Scientist: The target is a MerR family transcriptional regulator from Phyllobacteriaceae: MDADIARVTSGTPVRRTAPKQLSYIRIGELAREFDVTLRTLRFYEDKGLLRPKRKGLTRLYSEKDRERLRIILRGRKIGFPLRDMKQILDLYGSTTVSAPQVRTFLQKAKKQMDWLEQQHKEIEEAAKELSDMVRDLRNRLGHDKPAFARQVTASN

The starting nanobody, numbered sequentially rather than by an antibody scheme, is: QVQLQESGGGTVQPGGSLKLSCSAAPEKGIIILAMGWFRQAPGQEREFVAGILLLFGITYYADSVKGRFTISRDNAMNAVYLQMNSVKAEDTAVYYCAAGLSGLLITNPEEYNYWGQGTQVTVSS

Colleague: Every structure and outcome here is computed, and none has been confirmed by experiment.

Scientist: What does L104F do in the nanobody's CDR3?

Colleague: Predicted binding is stronger. Leucine lies against the target's E67, R68 and Y92. Phenylalanine keeps these and adds K64, I71 and G93, so its broad ring probably fills the site better. As the pose shifts, the nanobody's L55 meets target L91 and F56 engages Y92, while L33 loses both. This mutant becomes the current lead.

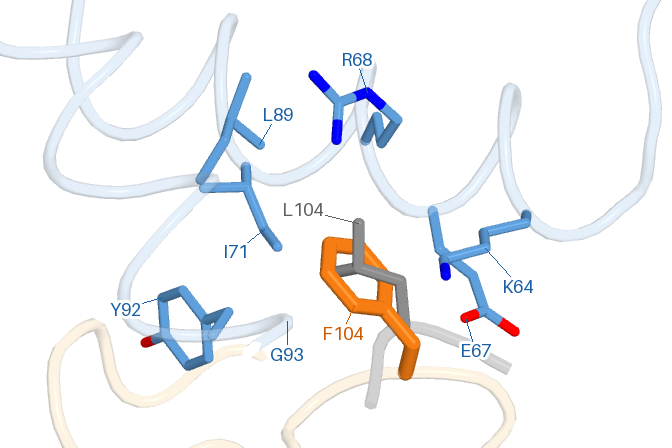
L104F beside target K64, E67, R68, I71 and Y92, with the old side chain gray, the new one orange and target residues blue. Only one of the repeated predictions is pictured each time, with dashes for its possible hydrogen bonds; the text goes by what most predictions agree on, which may be fewer bonds.

Scientist: What about I31V in CDR1, Y60L in CDR2 and L101R in CDR3 together?

Colleague: The predicted effect is strongly negative, and no reliable pose emerges. In the current lead, I31 rests on target V97 and V102, Y60 on R70, and L101 grazes S94 and T95. Smaller side chains or the added charge could be responsible, but their effects can't be separated.

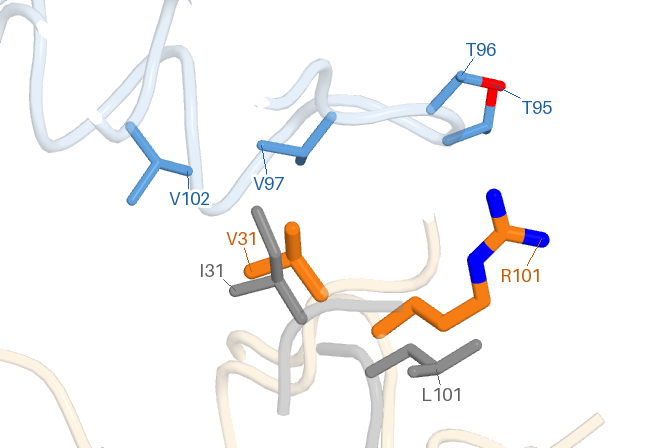
I31V and L101R near target T95, T96, V97 and V102.

Scientist: And G57Y in CDR2?

Colleague: It makes predicted binding stronger. Glycine and tyrosine both just brush the target's R74, so the contacts don't explain the gain. The tyrosine joins the current lead.

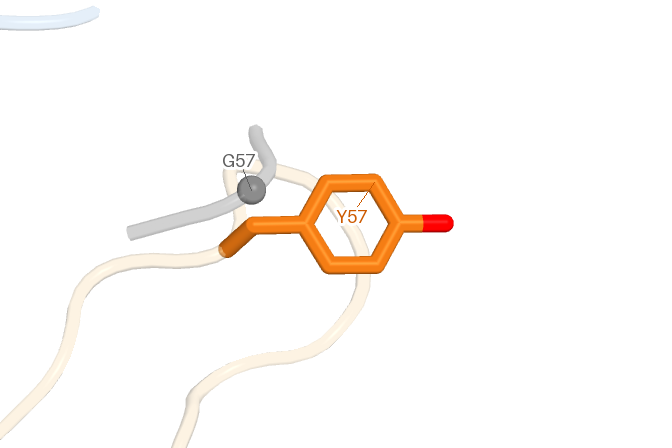
G57Y, with no target residue close enough to be shown.

Scientist: Suppose I31M is combined with F104R and L105K.

Colleague: Predicted binding is much weaker, with no dependable placement on the target. The mutations alter I31's contact with target V97 and V102, remove the ring at 104, and replace a leucine lying against K64. New positive charges near the target's K64 and R68 may be repelled, though no mutation is tested alone.

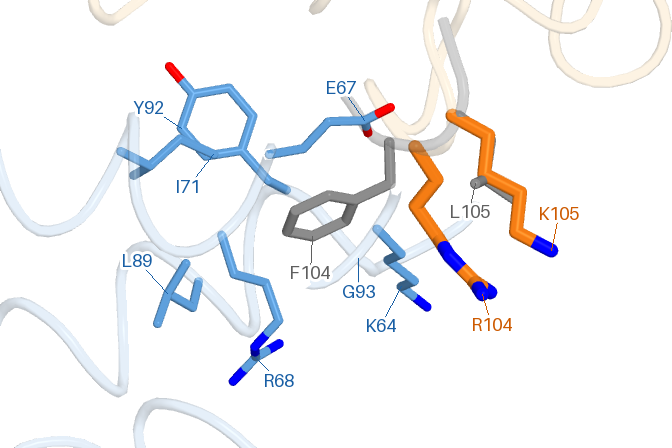
F104R and L105K overlaid on the earlier pose, near target K64, E67, R68 and Y92.

Scientist: How does I106T fare in CDR3?

Colleague: Its predicted effect is strongly negative. Isoleucine only skims the target's E67, while threonine makes no consistent contact and the pose moves. So small a lost contact hardly accounts for the drop. The current lead keeps isoleucine.

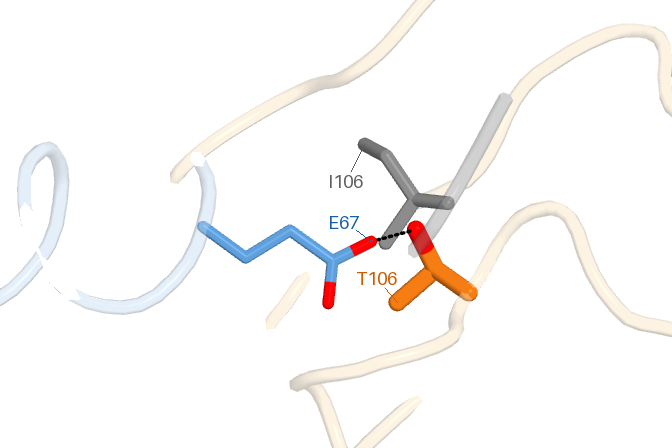
I106T beside target E67.

Scientist: What happens with S102V, I106R and N108Q, all in CDR3?

Colleague: They leave predicted binding far weaker and the pose uncertain. The nanobody's S102 hydrogen-bonds to the backbone of target Y92, which valine's side chain cannot do. That is a possible cause, but I106, at the edge of E67, and N108, with no stable target contact, change too.

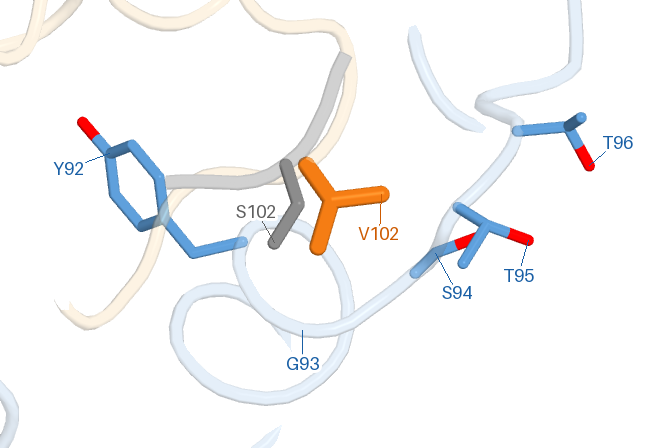
S102V overlaid on the earlier pose, near target Y92, G93 and S94.

Scientist: What does F56I do in CDR2?

Colleague: Predicted binding becomes much weaker. Phenylalanine sits among the target's I71, R74, G75, I78, F80, I88 and Y92. In a shifted pose, isoleucine retains the backbone hydrogen bond to Y92 but packs only against R74 and I88. It is still hydrophobic, yet apparently too short to fill this largely nonpolar pocket, so F56 stays.

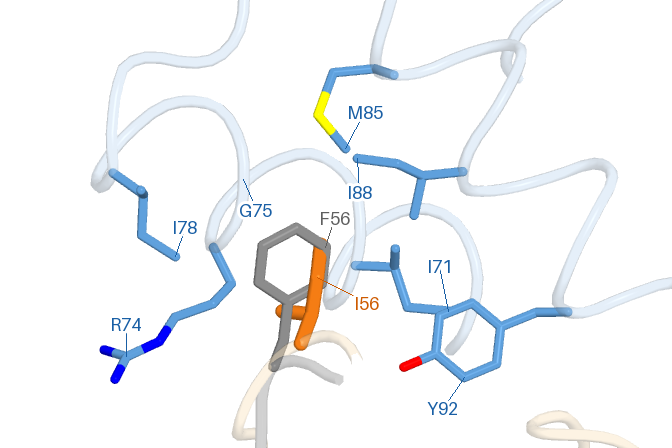
F56I among target I71, R74, G75, I78, I88 and Y92.

Scientist: And next door, L55F?

Colleague: The predicted effect is positive. Both side chains lie against the target's Y92 and F105, and a ring may fit these aromatic neighbours better. Position 55 loses its backbone hydrogen bond to Y92, but the nanobody's L54 gains one, and F56 now reaches target F105. The current lead takes this mutation.

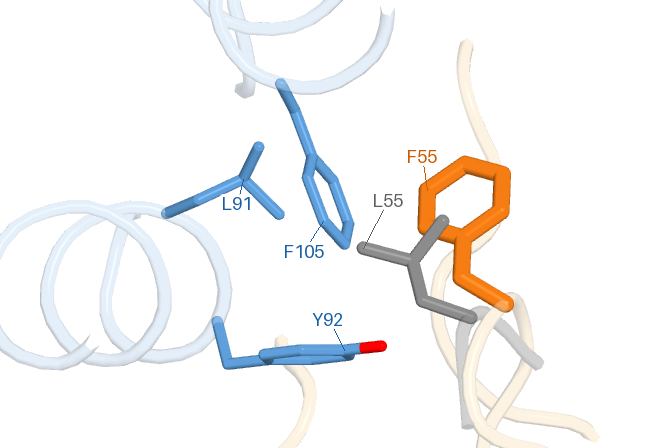
L55F beside target L91, Y92 and F105.

Scientist: How about F56W and I58Y in CDR2, along with S102R?

Colleague: That mutant's predicted binding is far weaker, and it finds no convincing pose. F56 already fits its pocket, I58 lies across target R70, I71 and R74, and S102 bonds to the Y92 backbone. Every replacement is bulkier, so crowding is plausible, though where it would arise is unclear.

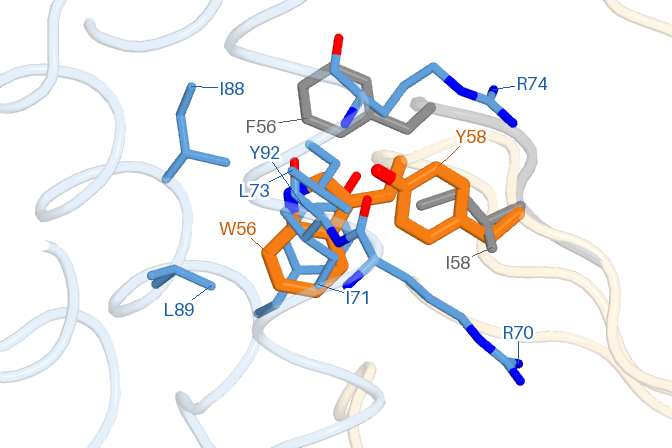
F56W and I58Y overlaid on the earlier pose, near target R70, I71, R74, I88 and Y92.

Scientist: What does I106T do now that the current lead carries F55?

Colleague: Predicted binding is weaker. A light touch on target E67 gives way to one on E63 as the pose changes. The nanobody's E111 gains a salt bridge with K64, but its L105 loses both its packing against K64 and its backbone hydrogen bond to E67. Those losses may outweigh the gain, and the mutation is left out.

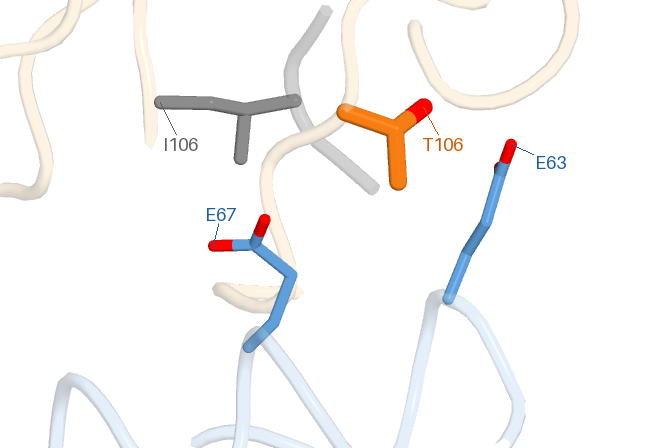
I106T near target E63 and E67, with the earlier nanobody overlaid on the new pose.

Scientist: And S102T alone?

Colleague: Predicted binding is essentially unchanged. Although the pose shifts, threonine also has a hydroxyl and keeps serine's hydrogen bond to the target's Y92 backbone. The extra methyl brings no evident benefit, and the current lead retains serine.

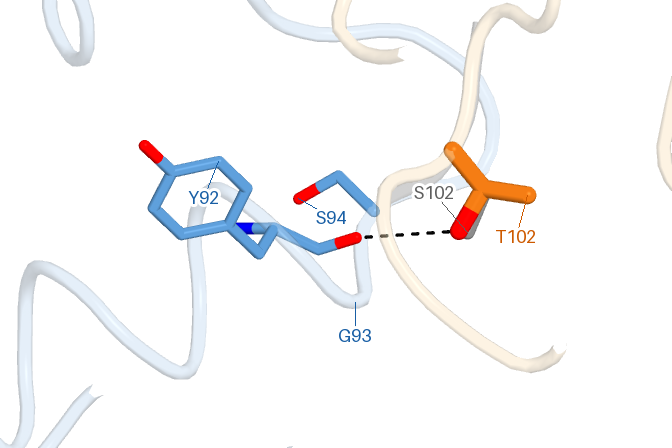
S102T beside target Y92, G93 and S94.

Scientist: What if L54W, L105G and I106T come together?

Colleague: Their predicted effect is positive. W54 keeps the backbone hydrogen bond to target Y92. G105 gives up leucine's packing on K64 but preserves the backbone bond to E67. Where I106 merely grazed E67, T106 hydrogen-bonds to it through both backbone and side chain. In the adjusted pose, the nanobody's F55 meets target L91, L101 settles against T95, and Y57 takes over F56's backbone bond to R74.

Glycine's flexibility may let threonine reach E67, which it fails to do as a lone mutation, but no single change can be credited. All three enter the current lead.

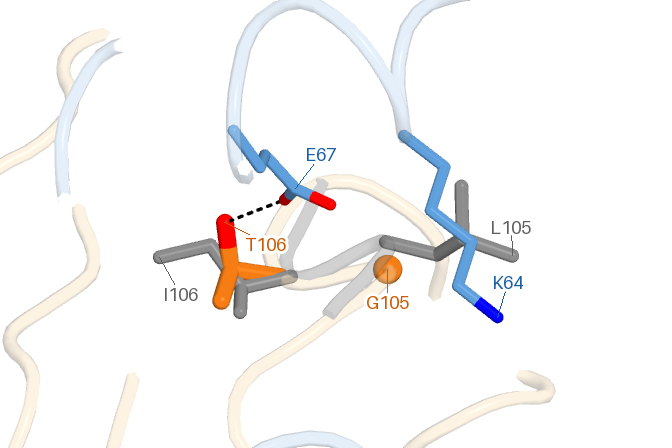
L105G and I106T beside target K64 and E67.

Scientist: What about G103L in CDR3?

Colleague: The predicted effect is strongly negative, leaving no trustworthy pose. G103 makes a backbone-to-backbone hydrogen bond with the target's Y92. That close approach may leave no room for leucine, or may need a loop shape that only glycine adopts easily.

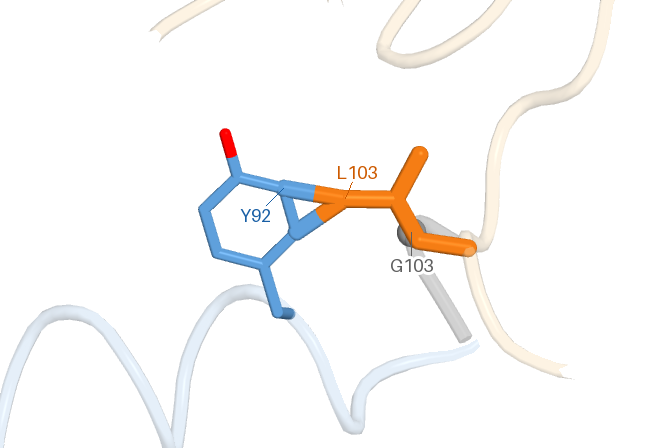
G103L beside target Y92.

Scientist: And L53F in CDR2?

Colleague: Much weaker binding is predicted, without a well-defined complex. Leucine nestles against the target's I71 and Y92, which the nanobody's F56 and F104 also touch. Another ring probably overfills that space, so leucine remains.

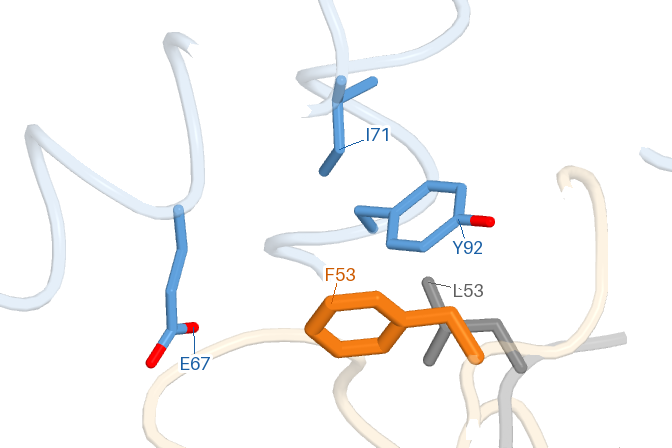
L53F near target E67, I71 and Y92.

Scientist: What comes of W54T, F55M and F56Y together?

Colleague: Predicted binding is far weaker, and the nanobody has no reliable placement. In the current lead, W54 bonds through its backbone to target Y92, F55 covers L91, Y92 and F105, and F56 fills the pocket. Removing the aromatic side chains at 54 and 55 could be costly, as could burying a hydroxyl at 56, but this mutant doesn't distinguish them.

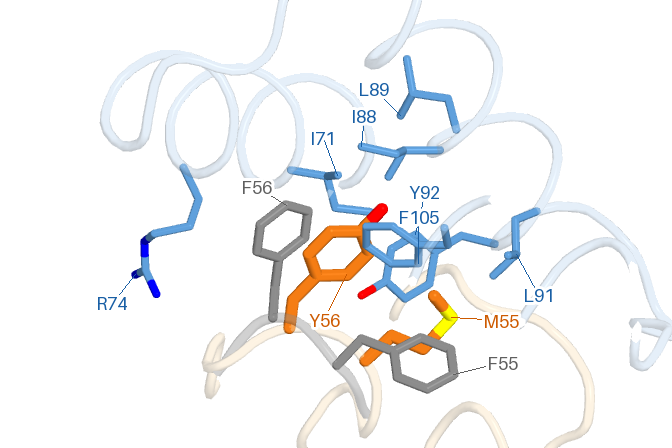
F55M and F56Y overlaid on the earlier pose, near target I71, I88, L91, Y92 and F105.

Scientist: Which design comes out best overall?

Colleague: The one carrying L54W, L55F, G57Y, L104F, L105G and I106T. It has a confidently modelled interface and much stronger predicted binding than the starting nanobody: QVQLQESGGGTVQPGGSLKLSCSAAPEKGIIILAMGWFRQAPGQEREFVAGILWFFYITYYADSVKGRFTISRDNAMNAVYLQMNSVKAEDTAVYYCAAGLSGFGTTNPEEYNYWGQGTQVTVSS

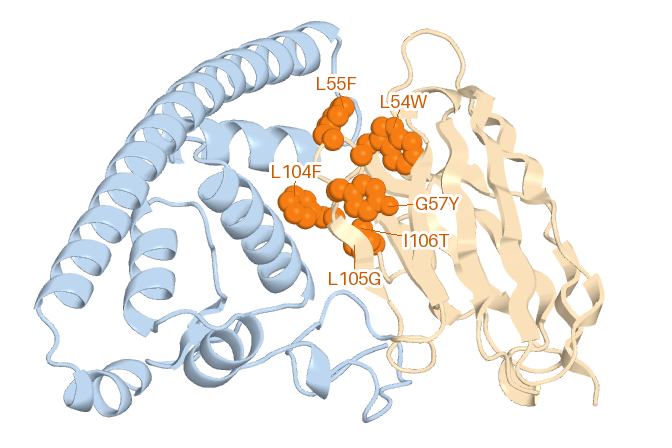
The whole final complex, with the target pale blue, the nanobody pale orange and side chains that differ from the start as orange spheres.

Scientist: So what does this target want from a binder?

Colleague: The predictions favor well-fitted hydrophobic side chains from CDR2 and CDR3 around the target's I71 and Y92. On the nanobody, that means phenylalanine at 56 in the pocket lined by I78, F80 and I88, at 55 against L91 and F105, and at 104 between K64 and Y92, with leucine at 53. They also favor a small hydroxyl-bearing residue at 102 and glycine at 103 for hydrogen bonds to the Y92 backbone. Tyrosine at 57 is preferred to glycine for unclear reasons, while threonine at 106, bonding to E67, is favored only alongside W54 and G105.

Avoid shortening 56 to isoleucine, adding bulk at 53 or 103, or making I106T alone. Every mutant that adds a positive charge to CDR3 also has much weaker predicted binding, though each carries other mutations that could be the cause.